Mutations in a nanobody modelled against an Eisenbergiella tayi Hpt domain-containing protein

Target, the Hpt domain-containing protein of Eisenbergiella tayi (possibly one domain of it): MKFLKMVLKDTSFKDLCDAMEEQDYEKAFRAVHTLKGVLLNLGLTVQGRYAAALTEALRGRQENEEIKPLFTQLVSSYGEMCSAIKELAETSETGGIQNG

Starting nanobody, numbered sequentially along the chain: QVQLVESGGGSVQAGGSLRLSCAASGTISSIKAFGWFRQAPGKEREGVAALYSVADATYYADSVKGRFTVSLDNAKNTVYLQMNSLKPEDTALYYCAATRNPGFRLLGPENYNYWGQGTQVTVSA

Predicted structure:
């Protein structure tokens, strides 16, 4: 439950999305580098590895063919993470004493 | 297999408002972003508004900023486009689009694999 609040308060994923929309590779690198640290510190190692891969692709601060597929992969994995966290929160409420 | 059905189009006088709806069905659990696009006769399809389904990140074309709002109701799997202060220049066929694999520029139509049939918006002077 602590991780739900920390993930909801973190802005680095939104910052990454904003930078990608602007095609600002410097901002994108900084955002995904921060996101990687957040995910790994929260024990979200699968998503952290995807963020790490995109971090390395953006290290040069220039467009290249690896960035788009790695960004897509991170977005998908982050979405699965958010869904799993929502299900866990709902299960905790339901599994306590209520039938959903 | 994702189906998108737009509704809410119509005719309105300049300054008026409309709300478009896009109901998504099918294998939609893996959709990561939605967008609204529009195309006037003889023009290229252009991005109007877009959002990521799992993040609070929304994007607007400069021509609609401050007038249009995109939102997602996850419980209903429905994307909305609230259009206020409509102008004749907003007259177009409006499309809802979705993607499982968002790339750069969510307002770019090249990111989207699933498209609705469109709903007409006509704004008279």
């Amino acid at each position: 439950m602590k991780f739900l609040k920390m993930v909801l308060k973190d802005t680095s994923f939104k910052d990454l999305c904003d930078a990608m929309e602007e095609q600002d590779y410097e901002k994108a690198f900084r955002a995904v580098h921060t996101l990687k640290g957040v995910l790994l510190n929260l024990g979200l190692t699968v998503q952290g590895r995807y963020a790490a891969a995109l971090t390395e692709a953006l290290r040069g601060r220039q467009e290249n063919e690896e960035i788009k597929p790695l960004f897509t992969q991170l977005v998908s994995s982050y979405g699965e993470m958010c869904s799993a966290i929502k299900e866990l929160a709902e299960t905790s409420e339901t599994g306590g004493i209520q039938n959903g | 297999q994702v189906q998108l059905v737009e509704s809410g189009g119509g005719s309105v006088q300049a300054g008026g408002s409309l709300r478009l709806s896009c109901a998504a069905s099918g294998t939609i659990s893996s959709i990561k972003a939605f967008g609204w696009f529009r195309q006037a006769p003889g023009k290229e399809r252009e991005g109007v508004a877009a959002l990521y389904s799992v993040a609070d990140a929304t994007y607007y074309a400069d021509s609609v900023k401050g007038r249009f709002t995109v939102s997602l109701d996850n419980a209903k799997n429905t994307v909305y486009l609230q259009m206020n202060s409509l102008k004749p220049e907003d007259t177009a066929l409006y499309y809802c689009a979705a993607t499982r694999n968002p790339g750069f520029r969510l307002l770019g139509p090249e990111n989207y694999n699933y498209w609705g049939q469109g709903t007409q918006v006509t704004v008279s002077a």

All structures and effects described here are computed predictions, and none has been measured experimentally.

Judged against the starting nanobody, which is the initial reference, F104L with R105N confers greatly diminished predicted binding. In the reference, CDR3 residue F104 lies against target M20, Y25, I67 and K68, and R105 touches target Q23. The mutant cannot be placed reliably. Leucine may be too small for this largely hydrophobic patch, though shortening R105 could also contribute.

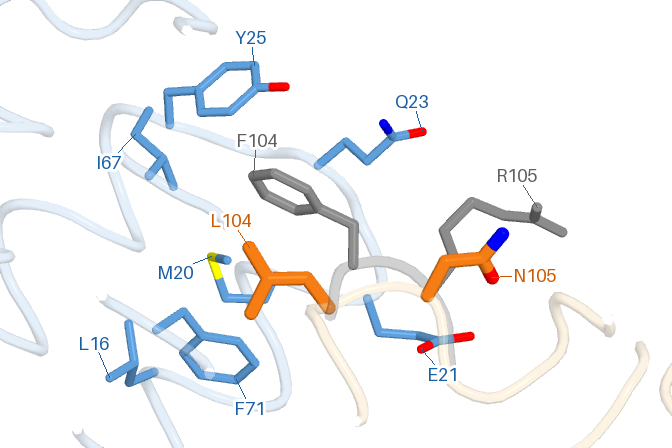
F104L and R105N laid onto the reference pose near target M20, Q23, Y25 and I67, with old side chains gray, new ones orange and target residues blue. Here and below, any dashes link polar atoms that lie close in one sampled model; the text goes by what most predictions agree on, which may be fewer bonds.

Scoring of K32Q with N101D places the mutant about level with the reference. In CDR1, Q32 keeps the lysine's contact with target S76 and adds V75, while D101 in CDR3 touches target T72 as asparagine does. Neither original side chain seems essential, and neither mutation is kept.

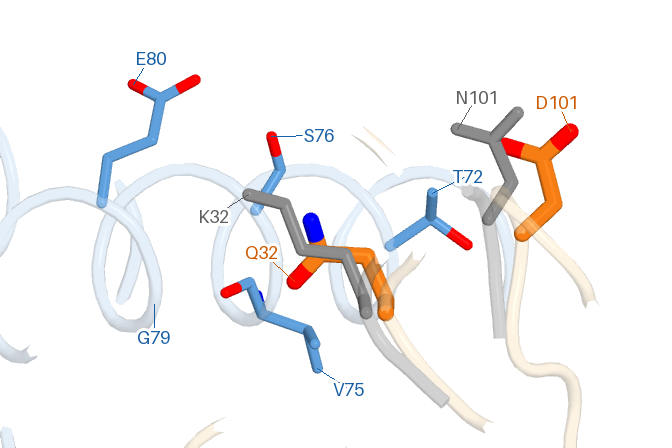
K32Q and N101D with target T72, V75 and S76.

The binder with Y52T and F104E is predicted to underperform the reference by a wide margin. CDR2 residue Y52 ordinarily rests against target C17, F71 and V75, but this mutant has no dependable pose. Removing both aromatic rings, and bringing a carboxylate to the patch around target M20, plausibly costs much nonpolar contact.

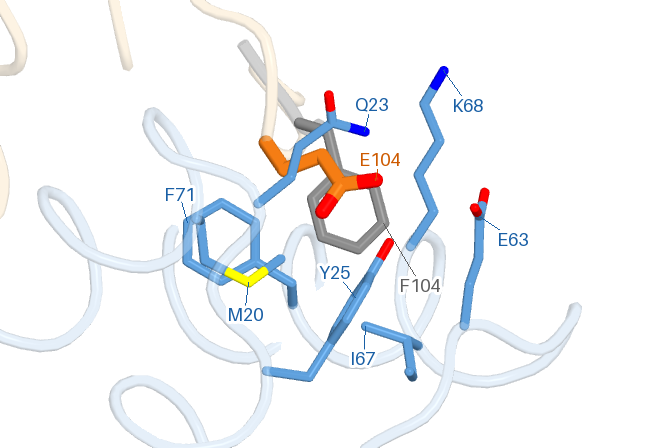
F104E laid onto the reference pose, with target M20, Y25, I67 and K68.

F104Y with L106H confers much weaker predicted binding than the reference, and the binder's position becomes uncertain. In the reference, CDR3 residue L106 hydrogen-bonds to target E21 through its backbone. Histidine could in principle do likewise, so either an altered loop shape or the added hydroxyl at 104 may be responsible.

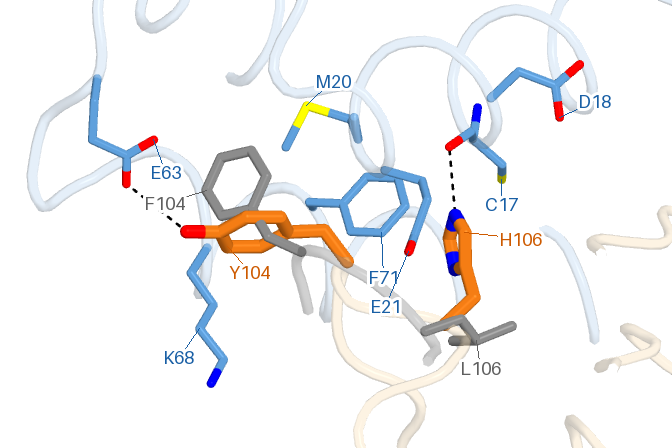
F104Y and L106H with target M20, E21, K68 and F71.

Scoring of Y52H with Y59R places the mutant far below the reference. Y59, in CDR2, ordinarily lies along target C17, D18 and E21, hydrogen-bonding to the backbone of C17 and D18 and to the D18 side chain. No credible complex emerges, although arginine might seem suited to these acidic neighbours. The smaller, more polar ring at 52 may share the blame.

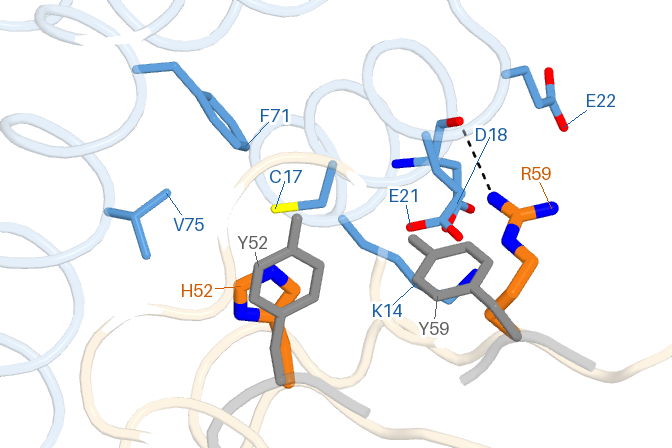
Y59R and Y52H with target C17, D18, E21, F71 and V75.

The binder with K32Q and A57I is predicted to outbind the reference. In CDR2, A57 only grazes target K14 and C17, whereas I57 settles against both and reaches F13, which binder A55 no longer touches. Q32 again contacts target V75 and S76. Since K32Q brings no gain alongside N101D, the larger hydrophobic side chain at 57 is the likelier cause, though it is not tried alone. This mutant becomes the reference.

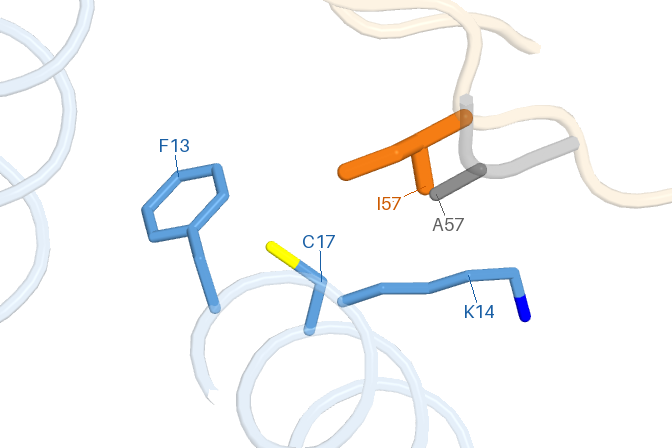
A57I with target F13, K14 and C17.

Against this reference, Y52R with F104W confers sharply diminished predicted binding. R52 retains target C17 and F71 but loses V75. W104 keeps target M20 and Q23, exchanges I67 for E63 and K68, and forms a backbone-to-backbone hydrogen bond with E21. A charge at 52 may be poorly accommodated on its nonpolar surface, but the two effects are not separated.

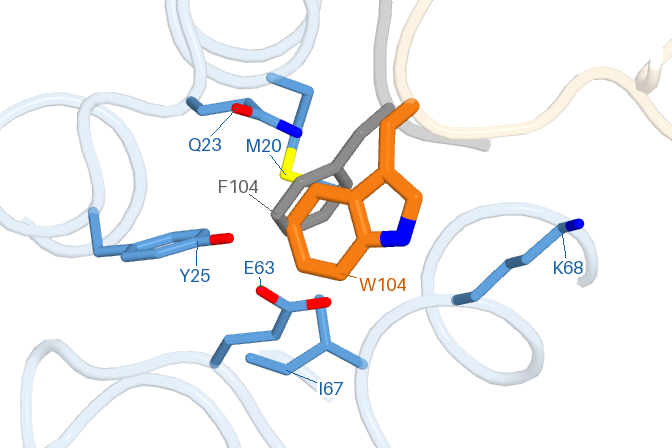
F104W with target M20, Q23, E63, I67 and K68.

Scoring of Q32W with P102Q places the mutant above the reference. W32 trades target S76 for T72 and keeps V75, offering a broad ring to the helix. In CDR3, Q102 touches target T72 but lacks the proline's backbone hydrogen bond to it and its contact with V75. Elsewhere, binder R105 gains hydrogen bonds to target E21 and Q23, while Y59 loses its bonds to D18 and V54 leaves G79. With changes this widespread, neither mutation can take sole credit. Both are carried into the new reference.

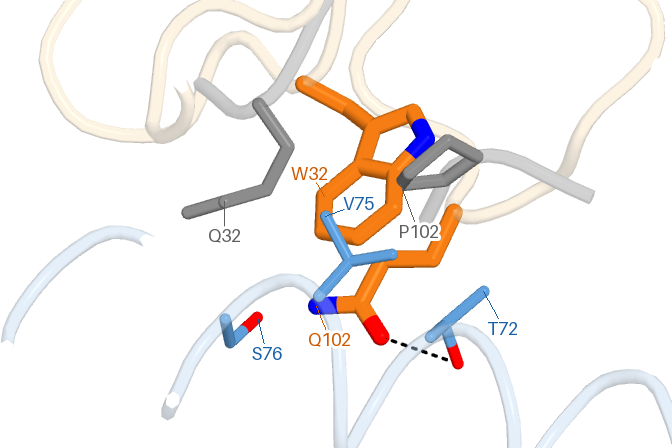
P102Q and Q32W with target T72, V75 and S76.

The binder with Y52R and F104W, now in this background, is predicted to fall far short of the reference. Here Y52 ordinarily contacts target F71 and V75, and F104 contacts M20, K68 and F71, but the mutant has no trustworthy pose. W32 and Q102 thus do not rescue the pair.

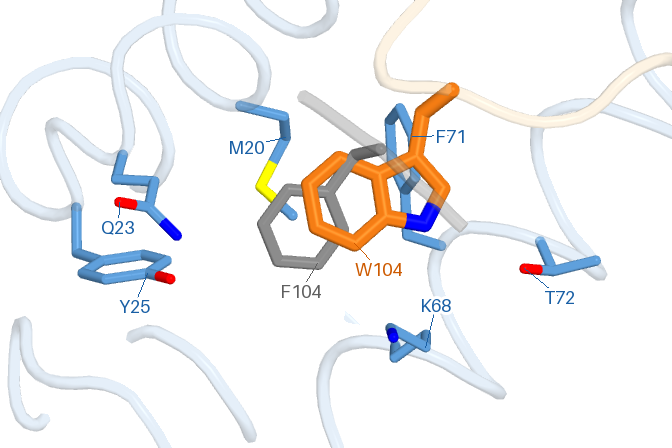
F104W with target M20, K68 and F71.

Judged against the reference, Q102P with F104W confers improved predicted binding. W104 keeps target M20, K68 and F71 and extends to E63 and I67, suggesting that the larger ring covers the patch more fully. The restored proline still touches target T72. Binder Y59 recovers its hydrogen bonds to target D18, although Y52 loses V75. Tryptophan is evidently tolerated at 104, which points to Y52R as the likelier liability in the earlier pairings. This mutant becomes the reference, carrying W32, I57 and W104.

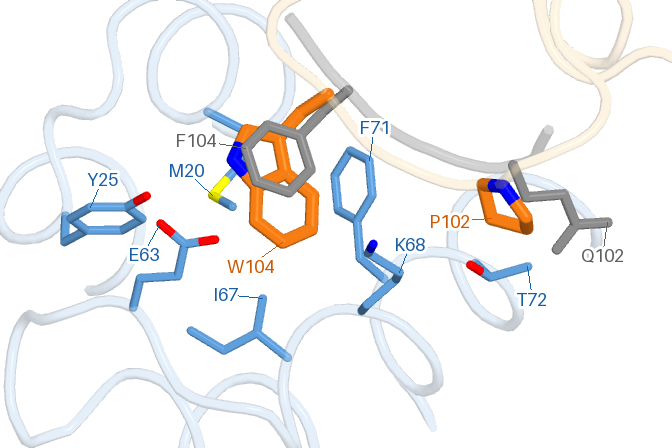
F104W and Q102P with target M20, E63, I67, K68, F71 and T72.

Scoring of Y52H with L107F places the mutant well below the reference. Ordinarily Y52 meets target F71, and the backbone of CDR3 residue L107 bonds to target E21. The mutant cannot be positioned with confidence. Histidine may be too polar a partner for F71, or the bulkier F107 may distort the loop.

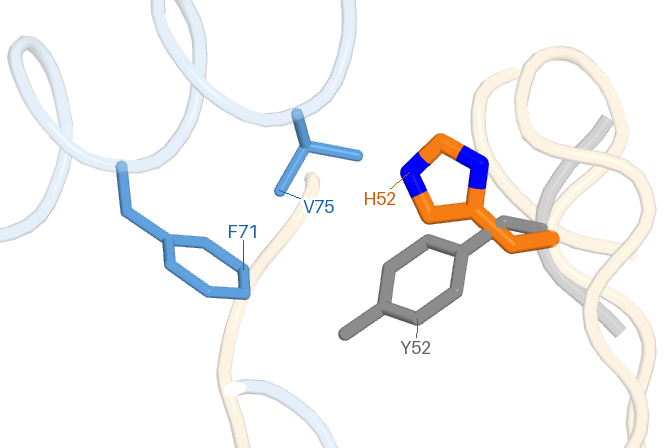
Y52H laid onto the reference pose, with target F71 and V75.

The binder with Y59N and L107I is predicted to underperform the reference severely, and its placement is unresolved. Asparagine can form hydrogen bonds but probably lacks the reach and flat surface that tyrosine presents to target C17, D18 and E21. Branching near the backbone at 107 could also disturb the bond to E21.

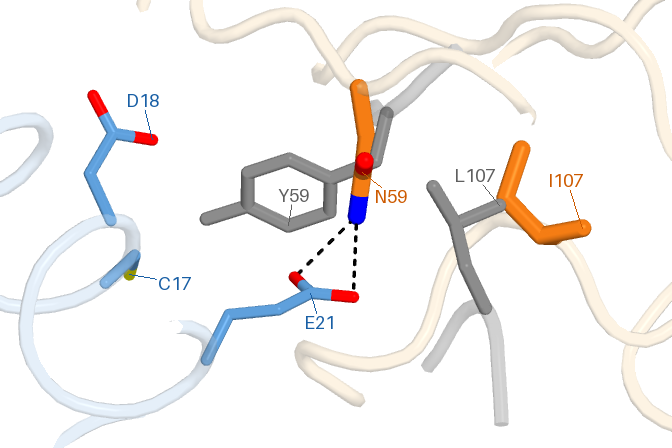
Y59N and L107I with target C17, D18 and E21.

V54L with I57M confers far weaker predicted binding than the reference. CDR2 position 54 stays peripheral, with valine grazing target V75, G79 and E80 and leucine grazing S76, G79 and S83. M57 touches target F13, K14 and C17 just as isoleucine does, and binder Y59 loses its bond to the target D18 backbone. These small differences do not readily explain so large a drop.

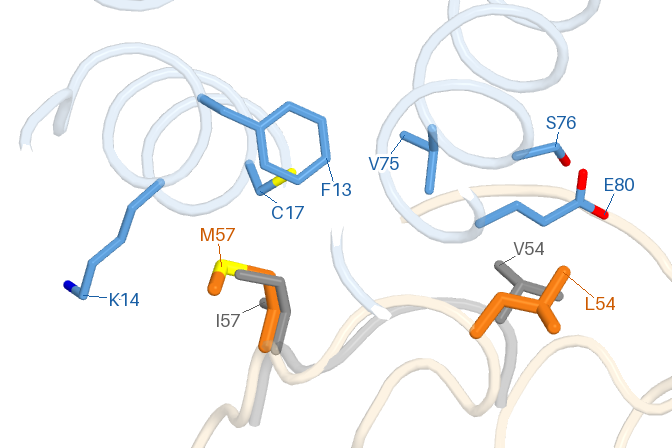
I57M and V54L with target F13, K14, C17, V75, S76 and E80.

Scoring of W32K with W104Y places the mutant far beneath the reference. K32 returns to target S76, giving up T72 and V75. Y104 retains target M20, I67, K68 and F71 and hydrogen-bonds to E63. Binder Y52 regains target C17 and V75, and P102 swaps its close contact with T72 for a backbone hydrogen bond. These gains apparently do not make up for the broad surfaces of the two tryptophans.

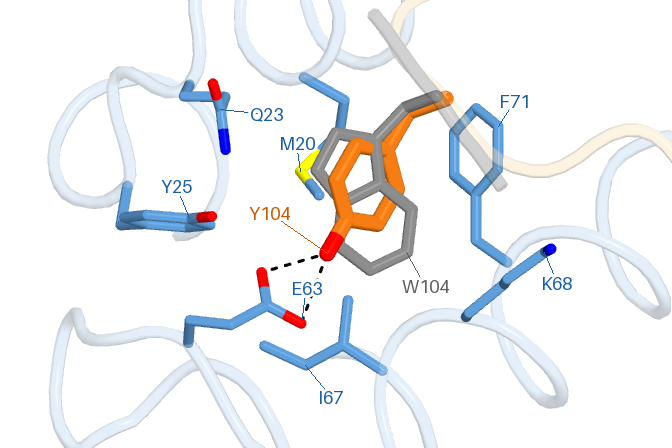
W104Y with target M20, E63, I67, K68 and F71.

The binder with Y59F and L106K is predicted to bind much less well than the reference and has no reliable pose. Phenylalanine preserves the ring but lacks the hydroxyl that bonds to target C17 and D18. That loss is a plausible cause, although K106 may also unsettle the backbone that meets target E21.

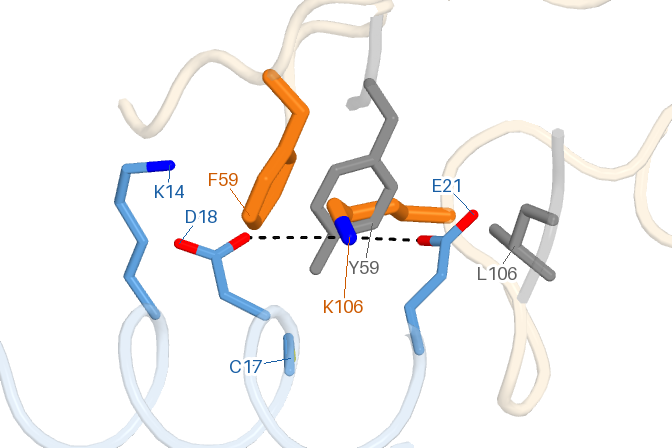
Y59F and L106K with target C17, D18 and E21.

Judged against the reference, Y59P with L106I confers diminished predicted binding. P59 touches only target E21 and forms none of the tyrosine's hydrogen bonds. I106 preserves the backbone bond to E21, while binder L107 gains contact with E21 and Y52 with target C17. The lost tyrosine interactions are the likelier cause. The decline is milder than with Y59F and L106K, so the accompanying mutation may matter considerably.

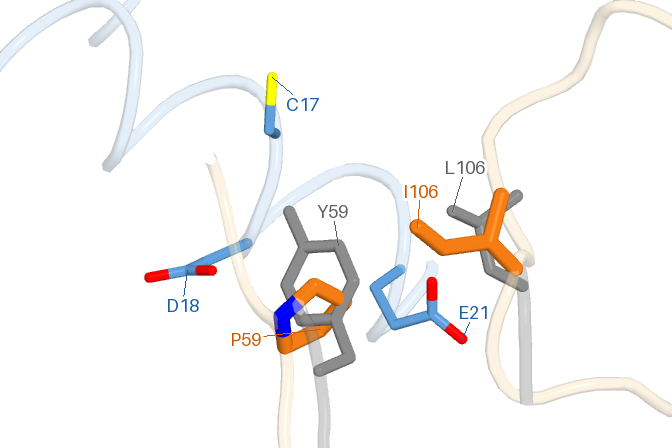
Y59P and L106I with target C17, D18 and E21.

The best design overall is therefore the reference carrying K32W, A57I and F104W relative to the start. It is predicted to bind far better than the starting nanobody, with moderate confidence in the modelled interface.

Final nanobody: QVQLVESGGGSVQAGGSLRLSCAASGTISSIWAFGWFRQAPGKEREGVAALYSVADITYYADSVKGRFTVSLDNAKNTVYLQMNSLKPEDTALYYCAATRNPGWRLLGPENYNYWGQGTQVTVSA

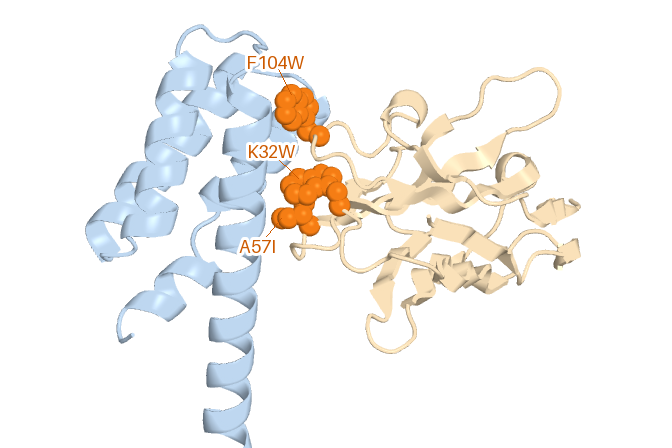
The final complex, with the target pale blue, the binder pale orange and side chains that differ from the start as orange spheres.

The predictions favor large nonpolar side chains laid against this target's helices: tryptophan at binder position 104 for target M20, E63, I67, K68 and F71, tryptophan at 32 for T72 and V75, and isoleucine at 57 for F13, K14 and C17. They also favor keeping Y52 against target F71, P102 against T72, and Y59 where its ring and hydroxyl engage C17, D18 and E21. Polar contacts complete the modelled interface. The backbone of binder residues 105 to 107 bonds to target E21, R105 bonds to Q23, and binder D56 forms a salt bridge with target K86.

The predictions argue against replacing Y52 or Y59, putting a smaller or charged residue at 104, combining V54L with I57M, or altering binder residues 105 to 107. Because every mutant carries two mutations, these preferences are inferred from pairs, and no single substitution is established as their cause.